# Supplementary Note: Stepwise Mutation of an Antibody Fv Against a RelE/ParE Family Toxin

The target is a bacterial type II toxin-antitoxin system RelE/ParE family toxin.

Target sequence: MDFEIEKKELIELYTTGKSKRLPPGIAYKFVDRIERIKASKTIDDLRNPPSMNFEKMQGHDNTFSIRLNQQYRLIFIVEFADKEMKTGKVYVKEIWDHGKKY

Starting antibody Fv, heavy chain (HC) and light chain (LC): VH: QVQLVESGGGLVKPGGSLRLSCAASGFTITDYLLNWVRQAPGKGLEWVGRILGKELDYTTDHAAPVKGRFAISRDDSENTLYLQMNSLKTEDTAVYYCTTDIYRARFTYDNDPNVWGQGTMVTVSS VL: DIQMTQSPSSLSASVGDRVTITCRAGQSIGITLNWYQQKPGKAPKLLIYAASYLYSGVPSRFSGSGSGTDFTLTISSLQREDFATYYCQQWLGTSSFGGGTKVEIK

Modelled complex:
């Protein structure tokens, strides 16, 4: 699925591996999840592996999360292209730690 | 069809300077991370440096052997990447390639092209 | 700059052989590793990105595996057109290439 990263800090993390606020090594997890999104044919492909804990977020339209590690989650929105809500473009929004947004 | 074409290579004496250009056609460089990679005759590939897009203020990074001597720039309106090489050494003798990264600075699509030029030869010799 | 150690430096194989090339990073790089093929006098071509993802148009006999520090490029059944030099590249932050593996057909 096509994707776009919206926050400058996440673009920097994806391209350079640098972050002022996130621990060393989170960049490699972030890249891993982005590459999984890129390689996915449908949103259901993100349910594997189960350890990513793919979830639809309550109270937000078409907003989803997956684990980066035990502490951090990647938050993204899907602009679906089909009525079955299976395919579309992913907008990478934020990284969260228990409500703290990055 | 997408293409990158390097130019500006040639013979230069040690301590001299040279400016390479890399012109893109069939696509716009605006959203791409752009790299310079070199290859000495009969040797392996060596990364020279990278320039990011406008969203990251065109930040550059360079390999240690060229840091402080080489400068990467881009002109998105001219669809062109540049490499300014100063204080040239004999060990800088190589074919210089420009290339897109498969990873864009801001977004990516299925089938994002990894484009390489055919290279331009730089010879640093007394 | 992260050191990438590639082995072997060269190998000879017959058409139909399974070929394995390894790349070792001096520190953990996650999956931020690409594999390239280069034929004499030509620019490199991307084969595998992010350690294991096949680039568009690349034959399925090519595969990549690994994460962290140890990575493998495999050619399941070597073809005549696979005679080339292969490079790994770490690409997050500063980038670096492995020393290359020249694959020669017997």
């Amino acid at each position: 699925m096509d994707f776009e990263i919206e926050k400058k800090e996440l673009i920097e993390l994806y391209t350079t591996g640098k972050s002022k606020r996130l621990p060393p090594g989170i960049a490699y997890k972030f890249v891993d999840r982005i590459e999984r999104i890129k390689a996915s044919k449908t949103i259901d492909d993100l349910r594997n592996p189960p350890s990513m804990n793919f979830e639809k977020m309550q109270g937000h339209d078409n907003t989803f999360s997956i684990r980066l590690n035990q502490q951090y989650r990647l938050i993204f929105i899907v602009e679906f292209a089909d009525k079955e809500m299976k395919t579309g473009k992913v907008y990478v929004k934020e990284i969260w730690d228990h409500g703290k947004k990055y | 069809q997408v293409q990158l074409v390097e130019s500006g290579g040639g013979l230069v004496k040690p301590g001299g300077s040279l400016r390479l250009s890399c012109a893109a056609s069939g696509f716009t460089i605006t959203d791409y991370l752009l790299n310079w990679v070199r290859q000495a005759p009969g040797k392996g590939l060596e990364w020279v440096g990278r320039i990011l897009g406008k969203e990251l203020d065109y930040t550059t990074d360079h390999a240690a052997p060229v840091k402080g001597r080489f400068a990467i720039s881009r002109d998105d309106s001219e669809n062109t990447l540049y490499l300014q090489m100063n204080s040239l050494k004999t060990e800088d003798t190589a074919v210089y390639y420009c290339t897109t990264d498969i990873y864009r600075a801001r977004f990516t699509y299925d089938n994002d092209p990894n484009v390489w030029g055919q290279g331009t030869m730089v010879t640093v010799s007394s | 700059d992260i050191q990438m150690t590639q082995s072997p430096s060269s190998l000879s194989a017959s058409v139909g052989d399974r070929v394995t090339i390894t790349c070792r990073a001096g520190q953990s790089i996650g999956i931020t590793l690409n594999w390239y093929q280069q034929k004499p006098g030509k620019a490199p071509k991307l084969l595998i990105y992010a350690a294991s993802y096949l680039y568009s148009g690349v034959p399925s006999r090519f595969s990549g595996s690994g994460s962290g520090t140890d990575f493998t490029l495999t050619i399941s059944s070597l073809q005549r057109e696979d005679f080339a030099t292969y490079y790994c590249q770490q690409w997050l932050g500063t980038s670096s290439f492995g020393g290359g593996t020249k694959v020669e057909i017997k």

All structures and binding outcomes here were computed, not measured in an experiment. Residues are numbered sequentially along each chain.

## Step 1: HC T108R, LC T32E and LC L92F

Three mutations were made to the starting design. In CDR-H3, HC Thr108 touched target Phe3 and Lys38 and shared a backbone-backbone hydrogen bond with Phe3. LC Thr32 (CDR-L1) lay against target Tyr28, and LC Leu92 (CDR-L3) against Thr16, Gly17 and Tyr28. Predicted affinity decreased greatly, and the starting design remained the best design so far. The model gave no reliable placement for the variant, so its new contacts cannot be read. One possible factor is that Arg108 brought positive charge close to target Lys38.

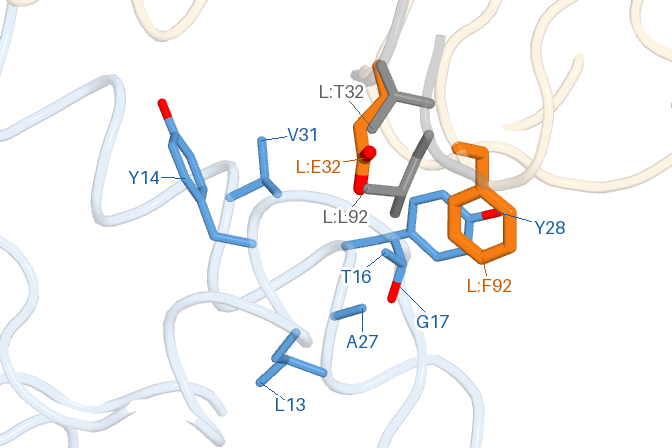
LC L92F and LC T32E near target Tyr28, Thr16 and Gly17, with the variant laid onto the earlier design's pose (old side chains gray, new ones orange, target residues blue). Throughout, dashed lines are the polar contacts of just the one model drawn; the description keeps to bonds found in a majority of the models.

## Step 2: HC L56P, HC A105L and HC R106N

HC Leu56 (CDR-H2) contacted target Lys8, Ile11 and Glu12 on a helix. In CDR-H3, HC Ala105 made only slight contact with Ile11 and Thr15, while HC Arg106 formed a salt bridge with Glu4, shared a backbone-backbone hydrogen bond with Ile5 and touched Ile11. With all three replaced, the design was a far poorer predicted binder and was not carried forward. Again no dependable pose was obtained. Asn106 has no charge with which to pair with Glu4, which may have contributed, but the three effects cannot be separated.

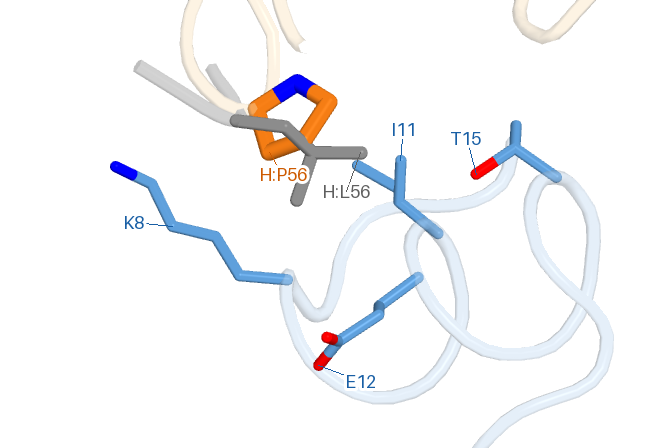
HC L56P beside target Lys8, Ile11, Glu12 and Thr15.

## Step 3: LC I29F and LC Y53R

LC Ile29 (CDR-L1) made only marginal contact with target Tyr28. LC Tyr53 (CDR-L2) rested against Glu35 and Ala39. The pair of mutations made predicted binding weaker, so the starting design was kept. Phe29 now met Tyr28 more fully, but Arg53 retained only Ala39. Elsewhere, LC Thr32 lost Tyr28 and LC Trp91 lost Val31. The larger Phe29 may have disturbed these neighboring light-chain contacts.

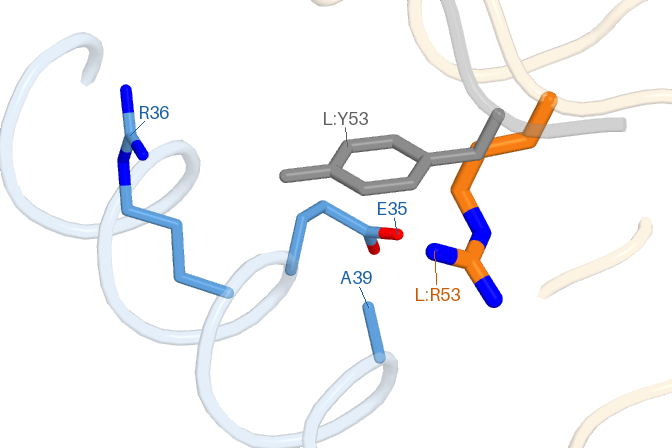
LC Y53R beside target Glu35, Arg36 and Ala39.

## Step 4: HC L52G and HC Y109P

HC Leu52 (CDR-H2) touched target Thr16, and HC Tyr109 (CDR-H3) touched Asp2. Predicted affinity increased greatly when both were replaced, and this variant became the best design so far. Gly52 had no lasting contact with the target, and Pro109 only grazed Asp2. The gains lay elsewhere in CDR-H3: HC Ala105 took over the backbone-backbone hydrogen bond with Ile5 and reached Ile11, and HC Phe107 gained one with Phe3. Less bulk at the two mutated positions may have let the loop settle closer to the target strand, though neither mutation can be credited alone.

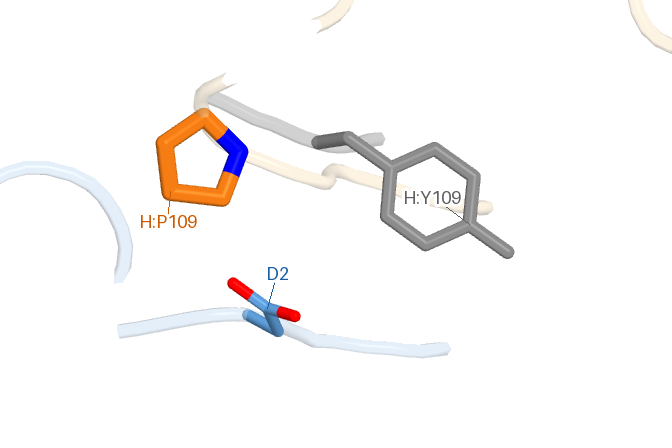
HC Y109P beside target Asp2, with the old binder laid onto the new pose.

## Step 5: HC P109S and LC L92K

HC Pro109 had little contact with target Asp2, while LC Leu92 touched Thr16, Gly17 and Tyr28. The two mutations left predicted affinity about the same, and the best design so far was unchanged. Ser109 formed hydrogen bonds with Asp2, one of them through its own backbone. Lys92 kept only Tyr28, adding a hydrogen bond to it. The new polar contacts may have been offset by the nonpolar contact lost with Leu92.

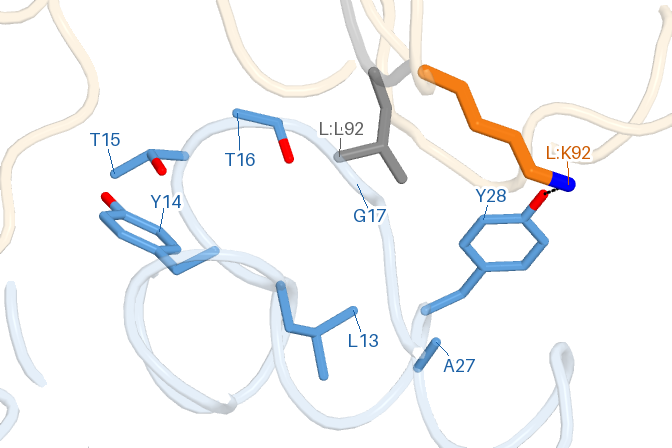
LC L92K among target Thr16, Gly17 and Tyr28.

## Step 6: HC L33Y and LC Y49R

HC Leu33 (CDR-H1) contacted target Thr15, and LC Tyr49, a framework residue, lay against Glu35 and Lys38. This variant was a poorer predicted binder and was set aside. Tyr33 still touched Thr15. Arg49 gained a salt bridge with Glu35 but sat near the like-charged Lys38, and HC Arg106 lost its salt bridge with Glu4. Repulsion from Lys38 may have offset the attraction to Glu35.

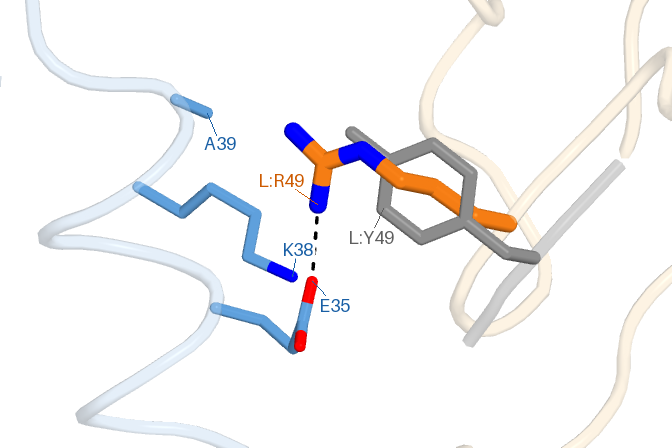
LC Y49R beside target Glu35, Lys38 and Ala39.

## Step 7: HC F107Y and HC P113F

Both mutations were in CDR-H3. HC Phe107 touched target Phe3 and Lys38 and shared a backbone-backbone hydrogen bond with Phe3; HC Pro113 had no steady contact with the target. Predicted binding became stronger, and the variant was adopted as the best design so far. Tyr107 kept the earlier contacts and added Met1 and Asp2, while Phe113 still met nothing on the target. Tyrosine's aromatic ring and polar hydroxyl may suit this mixed patch, although the contribution of P113F was not isolated.

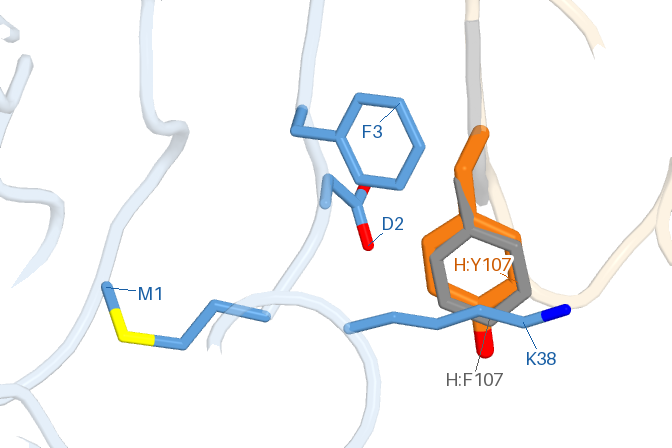
HC F107Y among target Met1, Asp2, Phe3 and Lys38.

## Step 8: HC Y107D and LC T32V

HC Tyr107 now contacted target Met1, Asp2, Phe3 and Lys38, along with its backbone bond to Phe3. LC Thr32 touched Tyr28 and Val31. Together, these mutations caused a large drop in predicted affinity, and neither was kept. Asp107 held on to Phe3 but lost its other favorable contacts and sat close to the like-charged Asp2. Val32 kept Val31 and lost Tyr28. Replacing an aromatic ring with a small negative group beside Asp2 is a plausible cause.

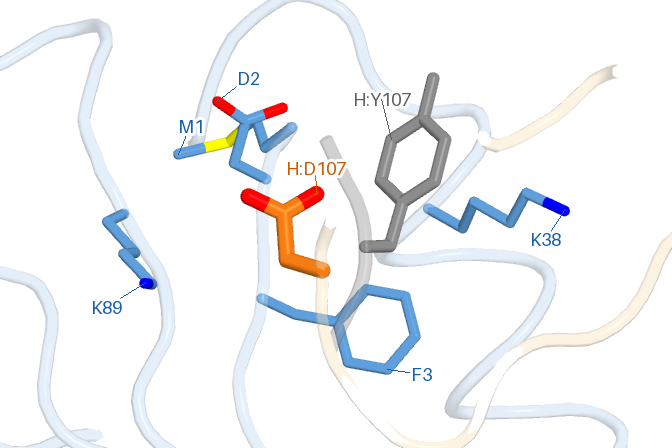
HC Y107D among target Met1, Asp2, Phe3 and Lys38.

## Step 9: HC A105S and LC G93T

HC Ala105 shared a backbone-backbone hydrogen bond with target Ile5 and touched Ile11. LC Gly93 (CDR-L3) had a bond of the same kind with Thr16. The double mutant was a far poorer predicted binder, so the best design so far stood. Both backbone bonds disappeared: Ser105 made only faint contacts around Phe3, Ile5, Tyr14 and Thr15, and Thr93 touched Gly17 instead. Their combined loss probably mattered, but the step does not show which weighed more.

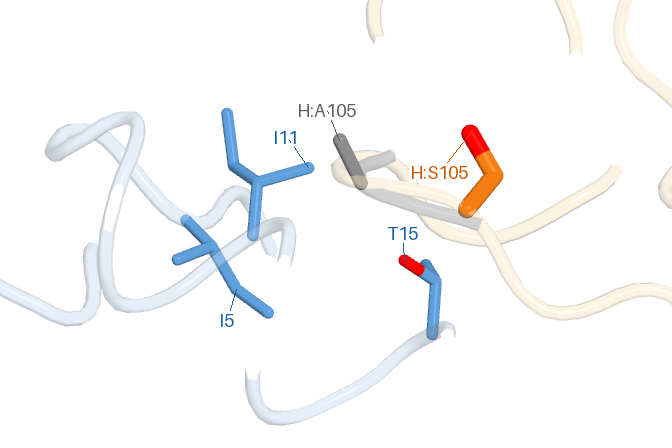
HC A105S beside target Ile5, Ile11 and Thr15.

## Step 10: HC D57P and LC Y53F

HC Asp57 (CDR-H2) formed a salt bridge with target Lys8, and LC Tyr53 contacted Glu35 and Ala39. Predicted binding was weaker with both replaced, and the mutations were dropped. Pro57 had no steady partner on the target, whereas Phe53 kept both of its predecessor's contacts. Losing the negative charge opposite Lys8 is the likelier reason.

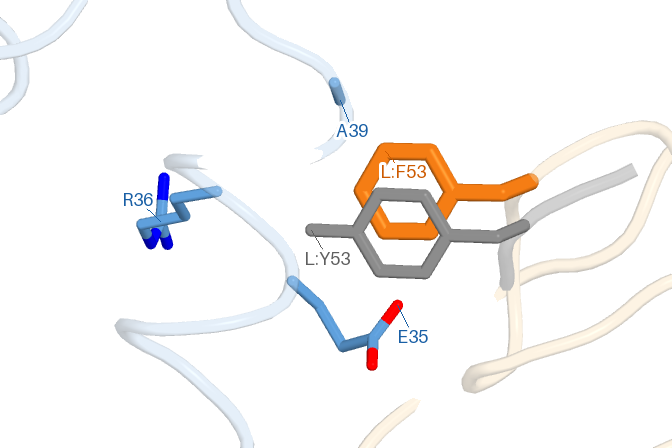
LC Y53F beside target Glu35, Arg36 and Ala39.

## Step 11: HC R50Q and HC D112E

HC Arg50 (CDR-H2) lightly touched target Thr16, and HC Asp112 (CDR-H3) formed a salt bridge with Lys38. Predicted affinity decreased greatly, leaving the best design so far in place. Gln50 lost its slight contact, while Glu112 preserved the salt bridge. These contacts do not explain so large a drop.

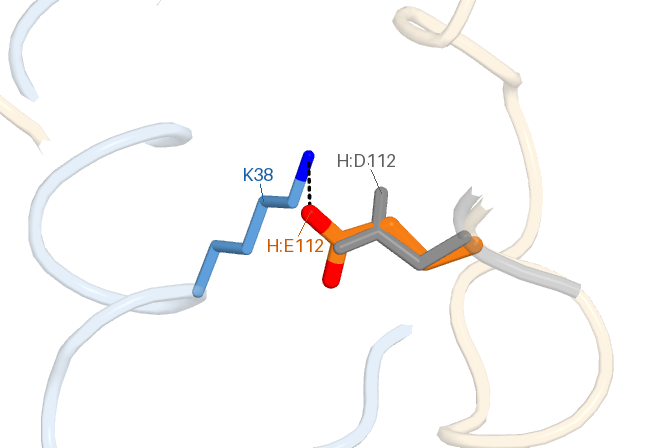
HC D112E beside target Lys38.

## Step 12: HC Y107F and HC D112K

HC Tyr107 contacted target Met1, Asp2, Phe3 and Lys38, and HC Asp112 was paired with Lys38. The variant was a much poorer predicted binder and was rejected. Its pose was too uncertain for contacts to be assigned. Lys112 would place positive charge near Lys38 where there had been attraction, a likely contributor.

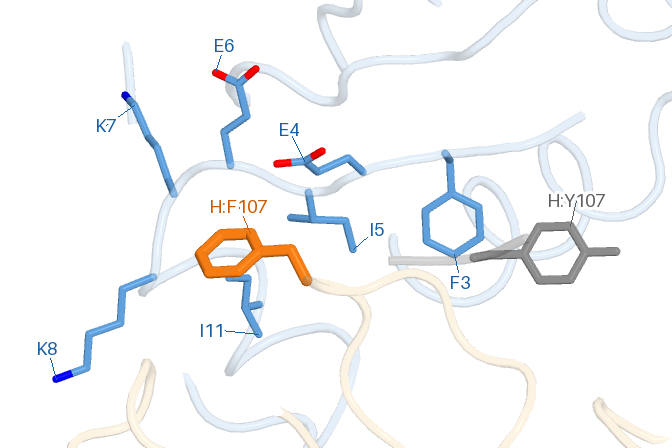
HC Y107F near target Phe3, Glu4 and Ile5, with the variant laid onto the earlier design's pose.

## Step 13: HC E55M, HC L56F and HC D112Y

In CDR-H2, HC Glu55 touched target Ile11 and HC Leu56 touched Ile11 and Glu12; in CDR-H3, HC Asp112 held its salt bridge with Lys38. Predicted binding was far weaker after the triple mutation, and the best design so far was retained. No trustworthy pose emerged. Tyr112 lacks the negative charge that had paired with Lys38, which may account for part of the loss.

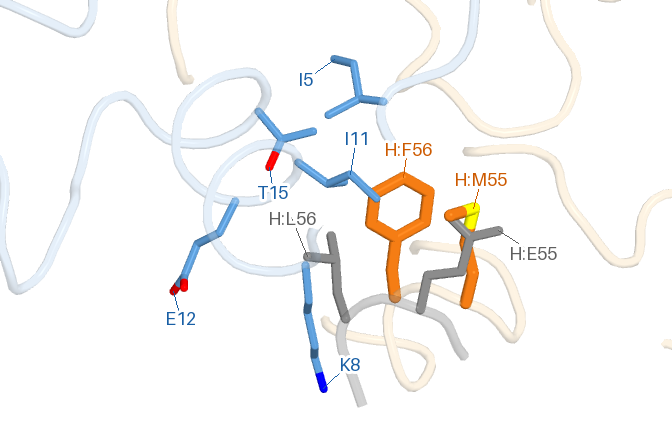
HC L56F and HC E55M near target Lys8, Ile11, Glu12 and Thr15.

## Step 14: HC A105P and HC Y107W

HC Ala105 was bonded through its backbone to target Ile5 and touched Ile11. HC Tyr107 contacted Met1, Asp2, Phe3 and Lys38. Predicted affinity was essentially unchanged, and the mutations were not carried forward. Pro105 and Trp107 reproduced all of these contacts, including the backbone bonds. Both replacements preserved the general character of their positions, one nonpolar and the other aromatic.

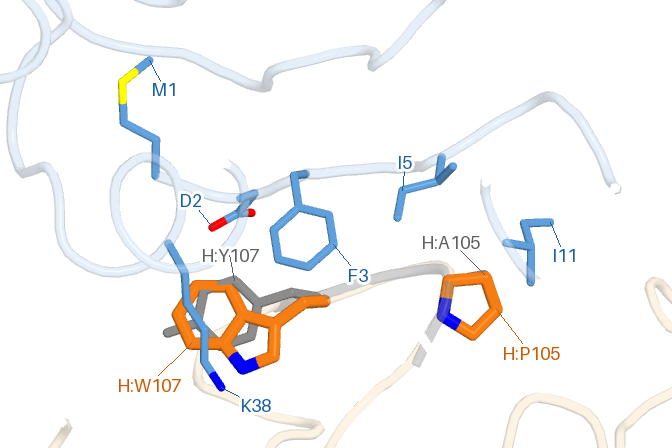
HC Y107W and HC A105P among target Met1, Asp2, Phe3, Ile5, Ile11 and Lys38.

## Step 15: HC L33V and LC Y49W

HC Leu33 touched target Thr15, and LC Tyr49 lay against Glu35 and Lys38. The pair made a poorer predicted binder, so neither mutation was retained. Val33 and Trp49 kept the same partners, HC Leu56 gained Thr15, and LC Tyr53 lost Glu35. The contacts offer only a partial explanation; the bulkier Trp49 may have displaced Tyr53.

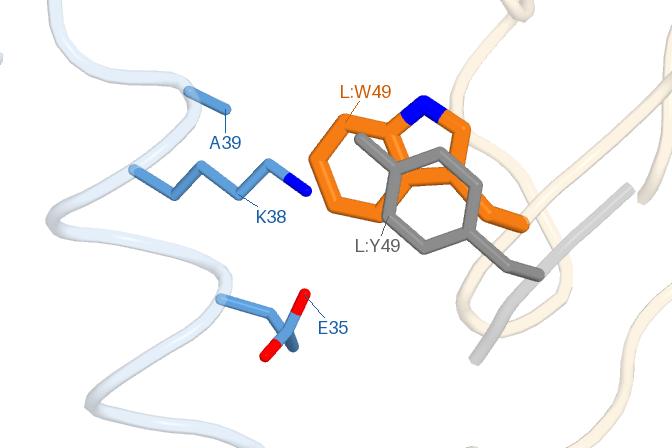
LC Y49W beside target Glu35, Lys38 and Ala39.

## Step 16: HC Y103F, HC Y107V and HC P109K

All three mutations fell in CDR-H3. HC Tyr103 touched target Tyr14 and Glu35, HC Tyr107 spanned Met1, Asp2, Phe3 and Lys38, and HC Pro109 brushed Asp2. Predicted affinity fell sharply, and the best design so far did not change. Phe103 kept its partners and Lys109 still only skimmed Asp2, but Val107 retained Phe3 alone. The smaller, non-aromatic valine probably covered too little of this patch.

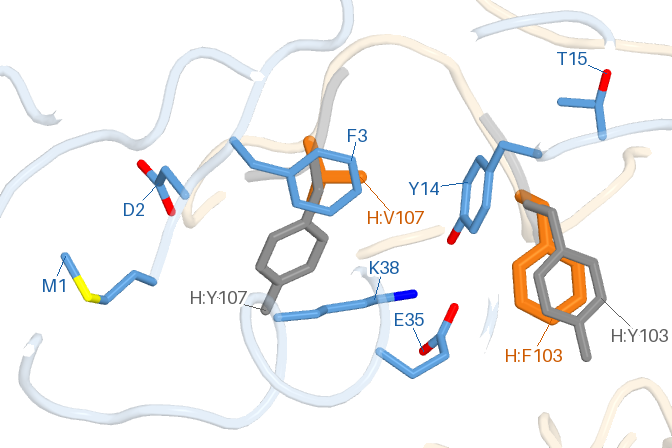
HC Y107V and HC Y103F among target Met1, Asp2, Phe3, Tyr14, Glu35 and Lys38.

## Step 17: HC A105I, LC Y53R and LC Y55H

HC Ala105 held its backbone bond to target Ile5 and its contact with Ile11. LC Tyr53 touched Glu35 and Ala39, and LC Tyr55 had no steady contact. This combination was a better predicted binder and became the best design so far. Ile105 kept both interactions, Arg53 kept Glu35, and His55 remained without a partner. LC Trp91 gained Thr16, while several other light-chain contacts were lost. Isoleucine's larger nonpolar side chain may suit Ile11, but the three mutations were not tested separately.

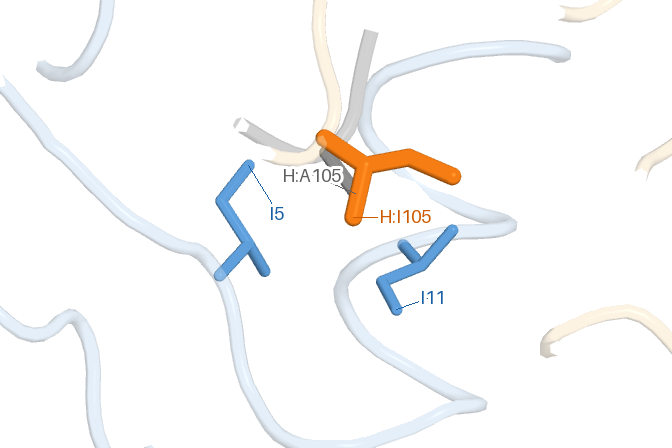
HC A105I beside target Ile5 and Ile11.

## Step 18: HC Y103F and HC Y107V

HC Tyr103 touched target Tyr14, and HC Tyr107 spanned Met1, Asp2, Phe3 and Lys38. Against the new reference, predicted binding was far weaker, and both mutations were discarded. Phe103 kept Tyr14, whereas Val107 again held only Phe3, and HC Glu55 lost Ile11. The loss of aromatic surface at position 107 is the most plausible reason.

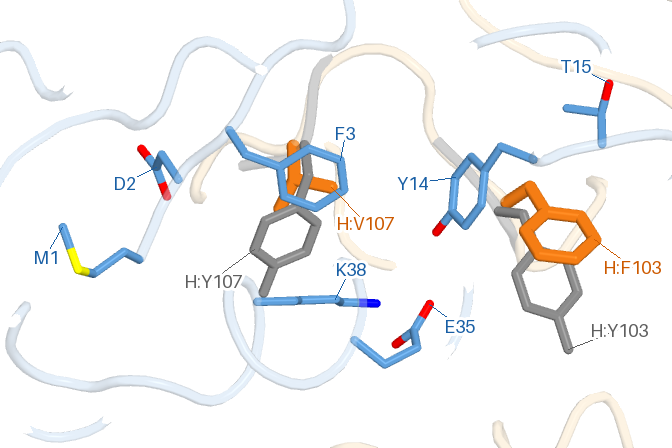
HC Y107V and HC Y103F among target Met1, Asp2, Phe3, Tyr14, Glu35 and Lys38.

## Final design

The best design overall was the one from step 17. It carried HC L52G, Y109P, F107Y, P113F and A105I, with LC Y53R and Y55H, and was a far better predicted binder than the starting design.

Final design: VH: QVQLVESGGGLVKPGGSLRLSCAASGFTITDYLLNWVRQAPGKGLEWVGRIGGKELDYTTDHAAPVKGRFAISRDDSENTLYLQMNSLKTEDTAVYYCTTDIYRIRYTPDNDFNVWGQGTMVTVSS VL: DIQMTQSPSSLSASVGDRVTITCRAGQSIGITLNWYQQKPGKAPKLLIYAASRLHSGVPSRFSGSGSGTDFTLTISSLQREDFATYYCQQWLGTSSFGGGTKVEIK

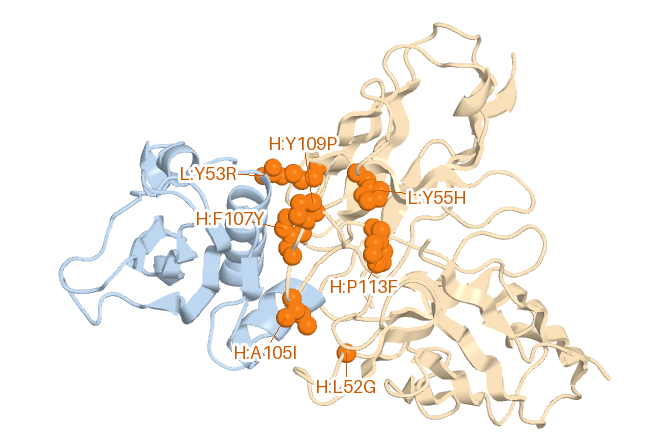
The whole final complex, with the target pale blue, the binder pale orange and the side chains that differ from the start shown as orange spheres.

## What this target wants from a binder

The predictions favor a CDR-H3 that lies along the target's first strand. Position HC 107 needs a large aromatic residue: tyrosine entered with a gain and tryptophan matched it, while aspartate and valine accompanied large losses. Phenylalanine is less certain, since its poor result after step 7 came together with D112K. HC 105 favors a compact nonpolar residue that keeps the backbone bond to Ile5. Alanine, proline and isoleucine did so; serine did not.

Charge should complement the target. HC Asp112 faces Lys38, HC Asp57 faces Lys8 and HC Arg106 faces Glu4, and variants that removed these charges were all predicted to be weaker, though always with other mutations present. Keeping the charge was not sufficient either, as D112E showed alongside R50Q.

On the light chain, Tyr49 is best left alone, as both arginine and tryptophan accompanied losses. Gly93 offers a backbone bond to Thr16 that was lost with threonine. Arginine at LC 53 remains ambiguous, appearing in one weaker and one stronger combination. What the predictions advise against is like charge beside Asp2 or Lys38, and small or non-aromatic side chains at HC 107.